# Nanobody mutants against a Nocardia DUF5753 protein

Target, a DUF5753 domain-containing protein from Nocardia: MTYTQWQEMCATGLAPLQRSLITEEARDRLNRTWQPDIIIGLLQTEAYARAILSACIAVLDLPNDLEETVSARMERQRLLDEDGRSFRFLIGEAALWRTVGTPAVMAEQLERLHDATANPRVSLGIVPLAAEYRAPANGFVIQDSRVVSTETVGGEIVSDQPADIALHEKTFEILENQAVYDAKAKDLIGKVRAFHLTR

Starting nanobody: QVQLVESGGGLVQPRGSLRLSCAASGFIFSIYMTSWYRQAPGKEREMVSTITAKYGITNYSDSVKGRFTISRDNAKNTVYLHMNSLKPEDTAVYYCNAGGSKDGPWGQGTQVTVSS

Backbone model:
Amino acid sequence: MTYTQWQEMCATGLAPLQRSLITEEARDRLNRTWQPDIIIGLLQTEAYARAILSACIAVLDLPNDLEETVSARMERQRLLDEDGRSFRFLIGEAALWRTVGTPAVMAEQLERLHDATANPRVSLGIVPLAAEYRAPANGFVIQDSRVVSTETVGGEIVSDQPADIALHEKTFEILENQAVYDAKAKDLIGKVRAFHLTR
Amino acid sequence: QVQLVESGGGLVQPRGSLRLSCAASGFIFSIYMTSWYRQAPGKEREMVSTITAKYGITNYSDSVKGRFTISRDNAKNTVYLHMNSLKPEDTAVYYCNAGGSKDGPWGQGTQVTVSS
């Protein structure tokens, strides 16, 4: 298990980290991602990604390579189109409501999210706000059954230990069981998008 | 090529029992959530039960809770639905599905008929 502080990892900027994720994510065929309150990076619009990455650069006092970083994040999304890959995404309903950028940025982002399941490689579940609390879960990414990654305020935790992987897999299945899909997920996305458009 | 083949349906009397099977091939069954759905004539397809891939966490619709049990055997790429205390209202074509998507893939289904 490795914890690496953001300042150490991103000493030369955020873009090198984003580009390394392209290589690292390409190694594996199954991506399972849980994000409780933000839209998963592979599904972000450029405007949403810009707002998130700008905030990260500012909070962490990183070298400002925003345009290169945004470009790298958008490039990562080509993985969604590669045959033989599978993406199982879970987000918390809070991610739909939480404003990133502006209401217009959120409305565009939610339209992209509504359309994400047209891609046969993408499964998207949304855990409703009213769902019973069953698992203490910060956001995480599981790549195949090989490695798990978790972001904290201070840095990134990466583990390839079987016990950690197993616990994250179990937690993912608990959340997966609570999530809504298909028409229910689209209805929820549409409801919240309408809220952003009228606020 | 993804295939889901349901079997085990039939005609059964009220309060009877039946076990459905769904054999899966053409994909990595052991990493996908699996579901049973049913569709009665003139009605929309509805979720009956779900089971998660590795840890087997289950969910049931209110209409079948306590009467139906979903299980899976990852070594055999098979999901089961054990139906007890059957009612005429359970009459439907039963389908299995992988991945939680209503758009498919779907099998051909297996007919369950509960005589009154």
């Amino acid at each position: 298990m490795t914890y690496t502080q953001w300042q150490e990892m991103c000493a030369t900027g955020l873009a090198p980290l984003q580009r390394s994720l392209i290589t690292e994510e390409a190694r594996d065929r199954l991506n399972r991602t849980w994000q409780p309150d933000i839209i998963i990076g592979l599904l972000q619009t450029e405007a949403y990604a810009r707002a998130i990455l700008s905030a990260c650069i500012a909070v962490l006092d990183l070298p400002n390579d925003l345009e290169e970083t945004v470009s790298a994040r958008m490039e990562r999304q080509r993985l969604l189109d590669e045959d033989g890959r599978s993406f199982r995404f879970l987000i918390g309903e809070a991610a739909l409501w939480r404003t990133v950028g502006t209401p217009a940025v959120m409305a565009e982002q939610l339209e992209r999210l509504h359309d994400a399941t047209a891609n046969p490689r993408v499964s998207l579940g949304i855990v409703p706000l009213a769902a019973e609390y069953r698992a203490p879960a910060n956001g995480f990414v599981i790549q195949d059954s090989r490695v798990v990654s978790t972001e904290t305020v201070g840095g990134e935790i990466v583990s390839d230990q079987p016990a950690d992987i197993a616990l994250h897999e179990k937690t993912f299945e608990i959340l997966e069981n609570q999530a809504v899909y298909d028409a229910k997920a689209k209805d929820l996305i549409g409801k919240v998008r309408a809220f952003h458009l009228t606020r | 090529q993804v295939q889901l083949v349901e079997s085990g349906g039939g005609l059964v009397q009220p309060r009877g029992s039946l076990r459905l099977s769904c054999a899966a091939s053409g994909f990595i069954f052991s990493i996908y959530m699996t579901s049973w759905y049913r569709q009665a004539p003139g009605k929309e397809r509805e979720m009956v039960s779900t089971i998660t891939a590795k840890y087997g966490i289950t969910n049931y619709s209110d209409s079948v809770k306590g009467r139906f049990t979903i299980s899976r055997d990852n070594a055999k790429n098979t999901v089961y639905l054990h139906m007890n205390s059957l009612k005429p209202e359970d009459t439907a074509v039963y389908y299995c599905n992988a991945g939680g998507s209503k758009d498919g893939p779907w099998g051909q289904g297996t007919q369950v008929t509960v005589s009154s």

The target site includes a helical stretch from Ala166 to Asn177, plus Arg29, Leu30, Arg88, Thr117, Ser123, Tyr181 and Asp182. All structures and binding changes here are computed, not measured.

Numbering is sequential along each chain, rather than by an antibody scheme. Swapped residues belong to the binder and their contact partners to the target. Each mutant is built on and compared with the baseline, the best design so far.

## Mutant 1

Would I regret ordering Ile31→Asp (CDR1) with Gly100→Pro (CDR3)?

Result: No, predicted binding improves, and this becomes the baseline. The starting nanobody has no reliable docked position. Now Asp31 hydrogen-bonds through its backbone to target Arg88, and Pro100 rests against Tyr181. Proline may stiffen CDR3, though either swap could be responsible.

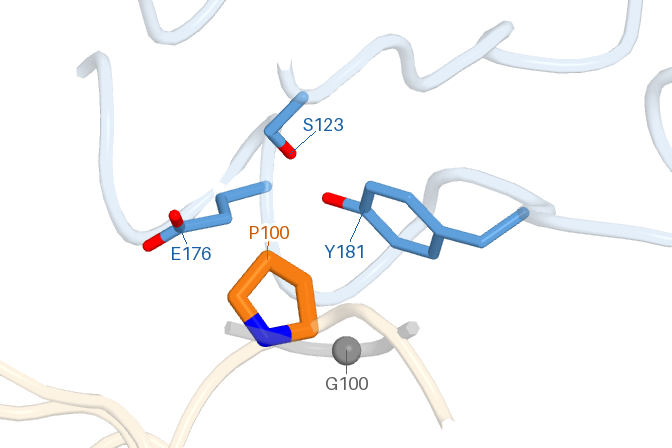
Gly100→Pro near Ser123, Glu176 and Tyr181, with the old side chain gray, the new one orange and target residues blue. Here and below, any dashes link polar atoms that lie close in one sampled model; the description keeps to bonds found in a majority of the models.

## Mutant 2

Should I prioritize Met33→Leu in CDR1?

Result: No, predicted binding falls, so the baseline stands. Both hydrophobic side chains lie against target Glu176, and the contacts do not explain the difference.

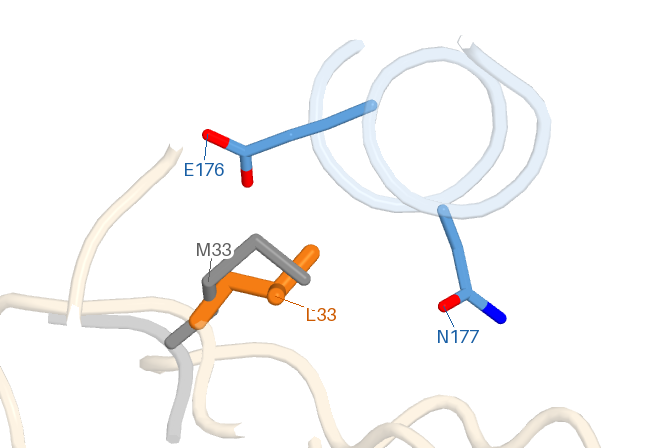
Met33→Leu beside target Glu176 and Asn177.

## Mutant 3

Does Asp103→Asn in CDR3 diminish binding?

Result: No, predicted binding is enhanced, and the swap is kept. Asp103 has no lasting contact, while Asn103 just grazes target Asp182. Removing a negative charge near that carboxylate may relieve repulsion.

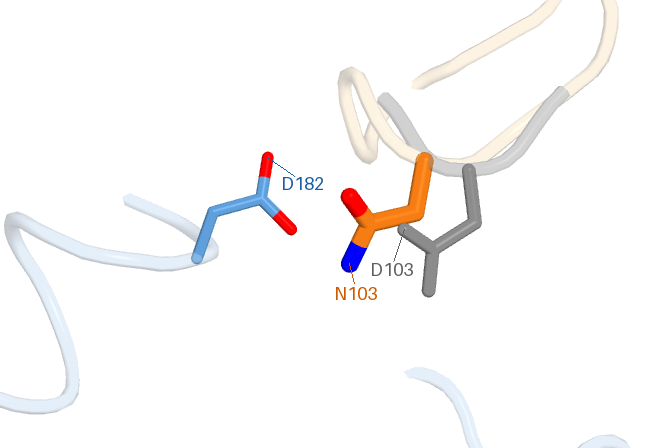
Asp103→Asn beside target Asp182.

## Mutant 4

Will Met33→Leu with Lys102→Ser (CDR3) let the binder engage more strongly?

Result: Yes, the prediction is stronger binding, and both swaps are kept. Leu33 still meets Glu176. Ser102 retains the backbone hydrogen bond to target Asp182 and adds a side-chain bond, while binder Ser101 loses its bond there. Pro100 gains packing against Ser123 and Glu176, and Asn103 bonds to the Thr117 backbone. Since Leu33 alone hurt earlier, serine is the likelier contributor, although it is never tested alone.

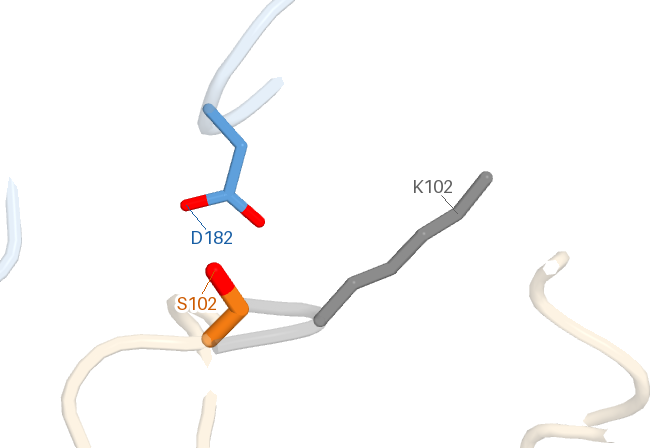
Lys102→Ser beside target Asp182.

## Mutant 5

Is Tyr32→Pro (CDR1) with Asn103→Arg affinity-enhancing, affinity-reducing or affinity-neutral?

Result: Sharply affinity-reducing, as modelled, so neither is kept. Pro32 presses against target Arg88, which tyrosine only brushes. Arg103 extends its backbone-directed hydrogen bonding from Thr117 to Asn119, Pro120 and Val122. However, Leu33 loses Glu176 and Pro100 loses Ser123, so the new contacts may come at the expense of the overall fit.

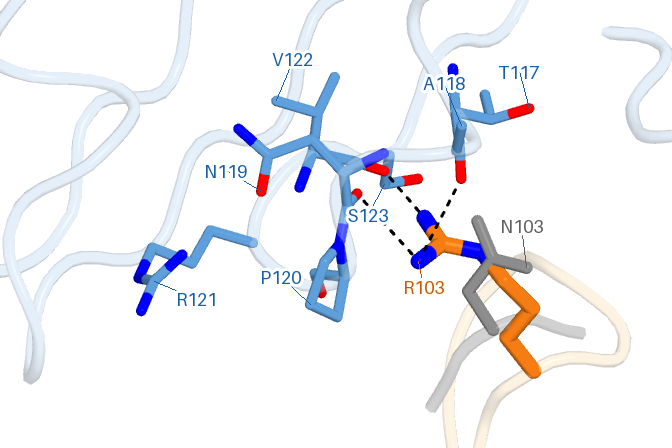
Asn103→Arg along target residues Thr117 to Ser123.

## Mutant 6

Would I regret ordering Asn103→Met?

Result: Probably; predicted binding gets much worse, and Asn103 stays. Methionine cannot donate asparagine's hydrogen bond to the target Thr117 backbone and finds no stable partner. Pro100 also leaves Ser123. A compact, neutral, polar side chain appears to suit position 103.

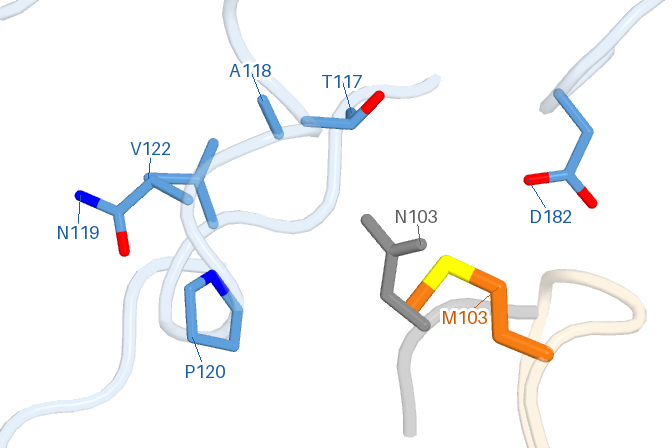
Asn103→Met near target Thr117, Asn119, Val122 and Asp182.

## Mutant 7

Should I prioritize Tyr55→Phe (CDR2) with Ser102→Arg?

Result: No, predicted binding falls, and the baseline holds. Phe55 still lies along the target helix but lacks the hydroxyl that bonds to the Ala166 backbone. Arg102 keeps only the backbone bond to Asp182, although binder Ser101 regains its bond there. Asn103 also loses Thr117. Either missing hydroxyl could matter.

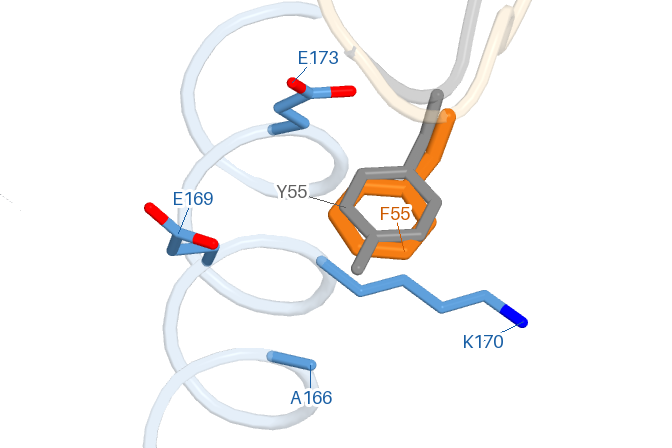
Tyr55→Phe beside target Ala166, Glu169, Lys170 and Glu173.

## Mutant 8

Does Leu33→Tyr with Thr52→Ala (CDR2) diminish binding?

Result: Yes, predicted binding is greatly diminished, and both are dropped. Tyr33 touches target Glu176 as leucine does. Ala52 stays against Glu173 but cannot make threonine's hydrogen bond to it. That loss is a plausible cause, though tyrosine's bulk may contribute.

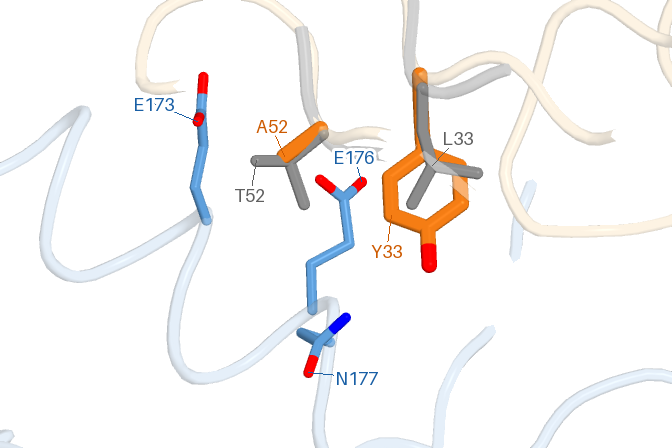
Leu33→Tyr and Thr52→Ala near target Glu173, Glu176 and Asn177.

## Mutant 9

Will Tyr55→Phe with Ser102→Lys let the binder engage more strongly?

Result: No, weaker binding is expected, so the baseline stays. As in mutant 7, the side-chain bonds to target Ala166 and Asp182 disappear, and Asn103 loses Thr117. Neither lysine nor arginine forms a salt bridge with Asp182, a reminder that nearby opposite charges need not pair.

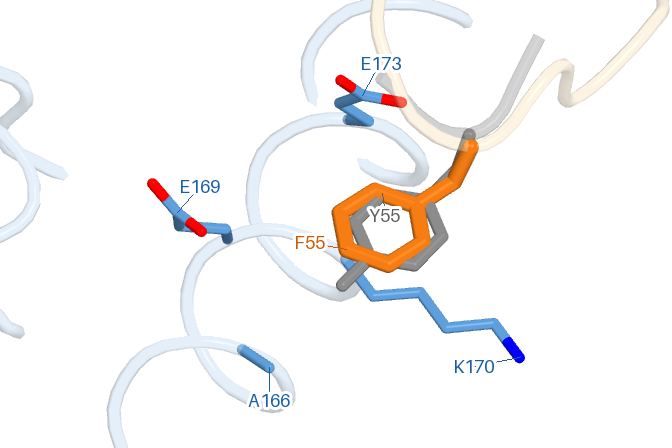
Tyr55→Phe with target Ala166, Glu169, Lys170 and Glu173.

## Mutant 10

How would you categorise the effect on affinity of Ala53→Thr (CDR2) with Ser101→Asn (CDR3)?

Result: Strongly affinity-reducing in the prediction, so both are discarded. Each replaces a glancing contact with a hydrogen bond, Thr53 to target Glu173 and Asn101 to the Val122 backbone. Yet Asp31 loses its bond to Arg88, and Pro100 leaves Glu176. The larger side chains may nudge the binder out of place.

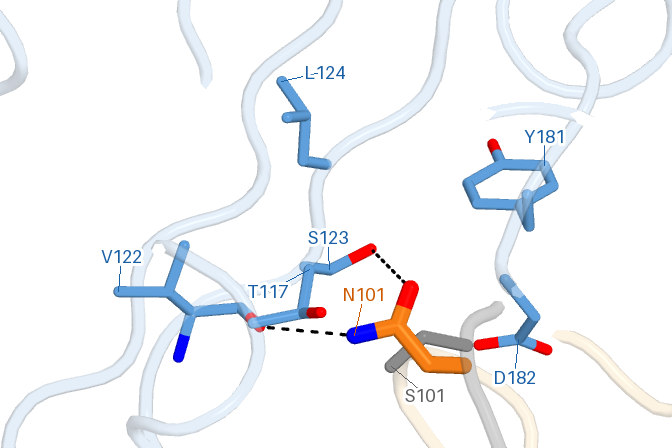
Ser101→Asn near target Val122, Ser123, Tyr181 and Asp182.

## Mutant 11

Would I regret ordering Thr52→Val?

Result: Probably; predicted binding is far worse, and Thr52 stays. The mutant no longer docks convincingly. Valine has nearly threonine's shape, with a methyl replacing the hydroxyl, so the hydrogen bond to target Glu173 looks important.

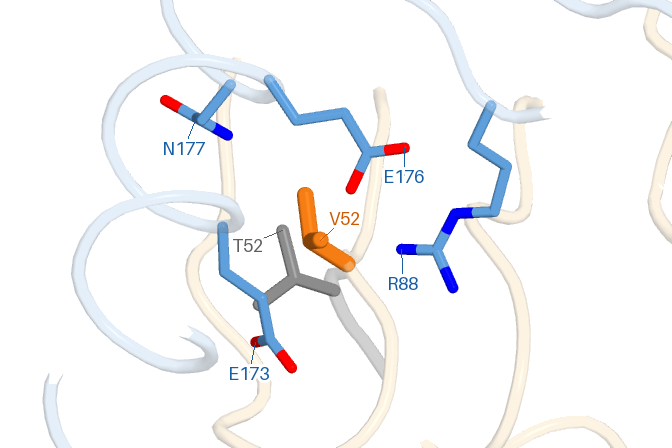
Thr52→Val near target Glu173, Glu176 and Asn177.

## Mutant 12

Should I prioritize Asp31→Val with Thr52→Asn?

Result: No, predicted binding falls steeply, and neither is kept. Val31 preserves the contacts with target Leu30 and Arg88 but removes a negative charge. Asn52 bonds to Glu176, Asn177 and the backbone of Glu173, instead of that glutamate's side chain. Polarity alone may not replace threonine's geometry, though the valine clouds the comparison.

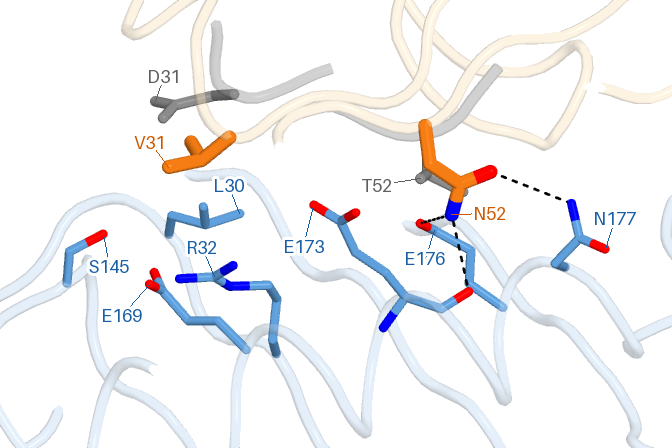
Thr52→Asn and Asp31→Val near target Leu30, Glu173, Glu176 and Asn177.

## Mutant 13

Does Asp31→Glu with Thr34→Met, both in CDR1, diminish binding?

Result: No, predicted binding is enhanced, making this the baseline. Glu31 keeps the backbone bond to target Arg88 and trades packing against Leu30 for a salt bridge with Arg29, presumably through its longer reach. Pro100 loses Glu176. Position 34 has no lasting target contact either way, but methionine could help indirectly.

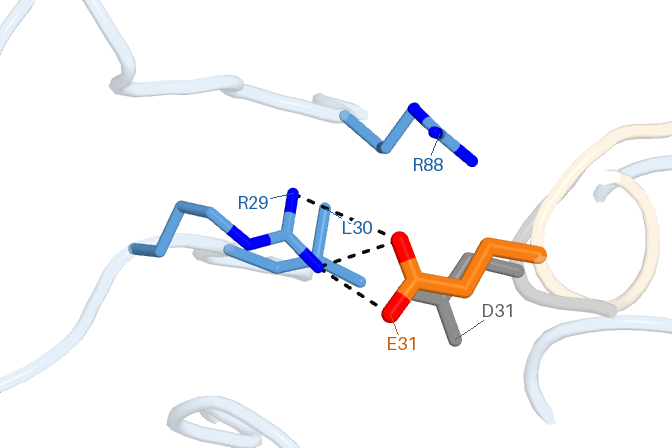
Asp31→Glu beside target Arg29, Leu30 and Arg88.

## Mutant 14

Will Tyr32→Trp with Tyr55→Met let the binder engage more strongly?

Result: No, modelled binding is much weaker, and both tyrosines stay. Trp32 spreads over target Leu30, Ser86 and Arg88, while binder Glu31 loses its salt bridge, perhaps displaced by the larger ring. Met55 gains Ile174 but gives up the Ala166 bond and Glu169 packing. Either swap could be at fault.

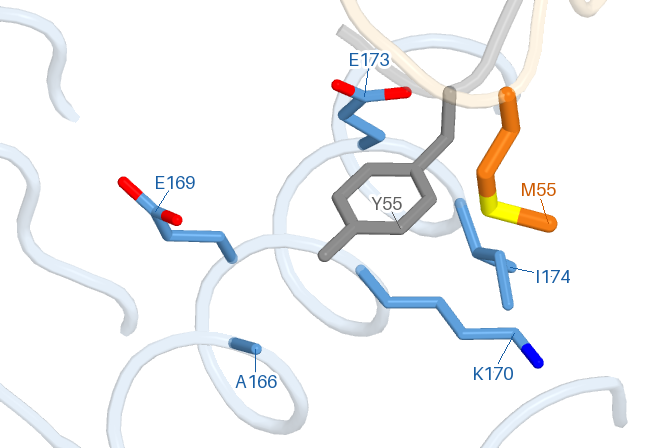
Tyr55→Met beside target Ala166, Glu169, Lys170, Glu173 and Ile174.

## Mutant 15

Is Glu31→Ile affinity-enhancing, affinity-reducing or affinity-neutral?

Result: Affinity-reducing, as computed, so Glu31 stays. Isoleucine keeps the backbone bond to target Arg88 and nestles against Leu30, but cannot pair with Arg29. This lone swap suggests that the salt bridge is worth more than the hydrophobic contact.

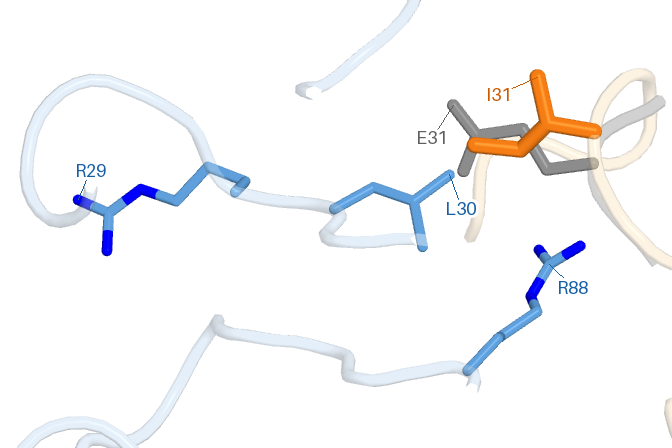
Glu31→Ile beside target Arg29, Leu30 and Arg88.

## Mutant 16

Would I regret ordering Pro100→Gly with Asn103→Gly?

Result: Probably; predicted binding drops heavily, and the baseline stands. Gly100 only skims target Tyr181 and its neighbours. Gly103 reaches Thr117 backbone to backbone, but Ser102 loses its side-chain bond to Asp182. Despite new hydrogen bonds elsewhere, the glycines may leave CDR3 too flexible.

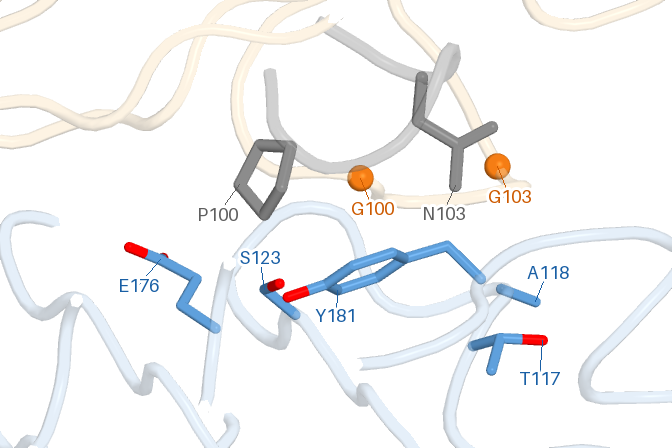
Pro100→Gly and Asn103→Gly near target Thr117, Ser123, Glu176 and Tyr181.

## Mutant 17

Should I prioritize Tyr32→Phe with Tyr55→Arg?

Result: No, predicted binding falls sharply, and both are dropped. No reliable docked arrangement emerges. Tyr32 only brushes target Arg88, whereas Tyr55 lies extensively along the helix, making Arg55 the likelier, though unproven, cause.

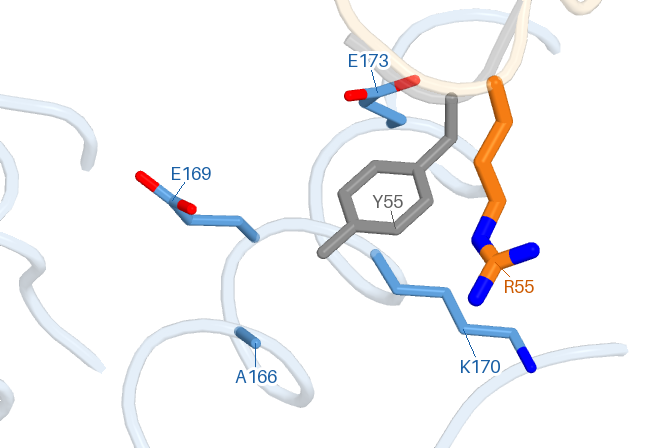
Tyr55→Arg near target Ala166, Glu169, Lys170 and Glu173.

## The final design

The best design is mutant 13, carrying Ile31→Glu, Met33→Leu, Thr34→Met, Gly100→Pro, Lys102→Ser and Asp103→Asn. It has a confidently modelled interface and is predicted to bind far better than the start.

Final sequence: QVQLVESGGGLVQPRGSLRLSCAASGFIFSEYLMSWYRQAPGKEREMVSTITAKYGITNYSDSVKGRFTISRDNAKNTVYLHMNSLKPEDTAVYYCNAGPSSNGPWGQGTQVTVSS

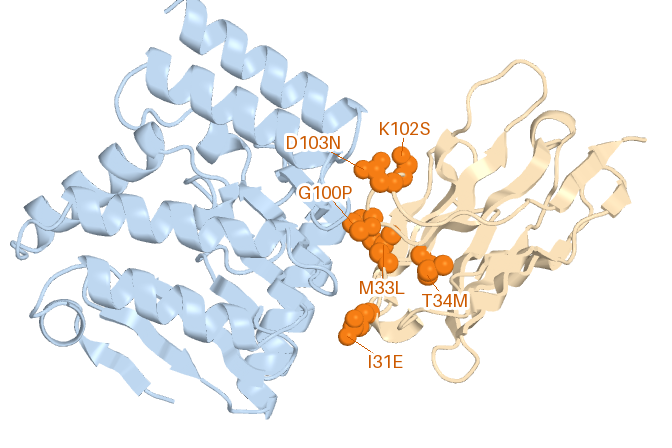
The final complex, with the target pale blue, the binder pale orange and side chains that differ from the start as orange spheres.

## What this target wants

In CDR2, the predictions favor a small hydroxyl side chain, Thr52, bonding to target Glu173. They also favor Tyr55 lying along the helix and bonding to Ala166, although it is only ever replaced alongside another swap. Binder Lys54 pairs with Glu169, and Ile57 covers Glu173, Ile174 and Asn177; neither is varied.

In CDR1, they favor a long acidic side chain at 31 to reach target Arg29, with Leu33 accepted against Glu176. In CDR3, they favor rigid Pro100 against Tyr181 and compact polar residues beyond it, with Ser102 bonding to Asp182 and Asn103 to the Thr117 backbone.

The clearest things to avoid are Val52, Met103 and Ile31, each of which lowers predicted binding alone. Paired swaps also caution against replacing Tyr32, enlarging positions 53 and 101, or putting glycines in CDR3. Extra hydrogen bonds are no guarantee of better predicted binding, especially when established contacts are lost.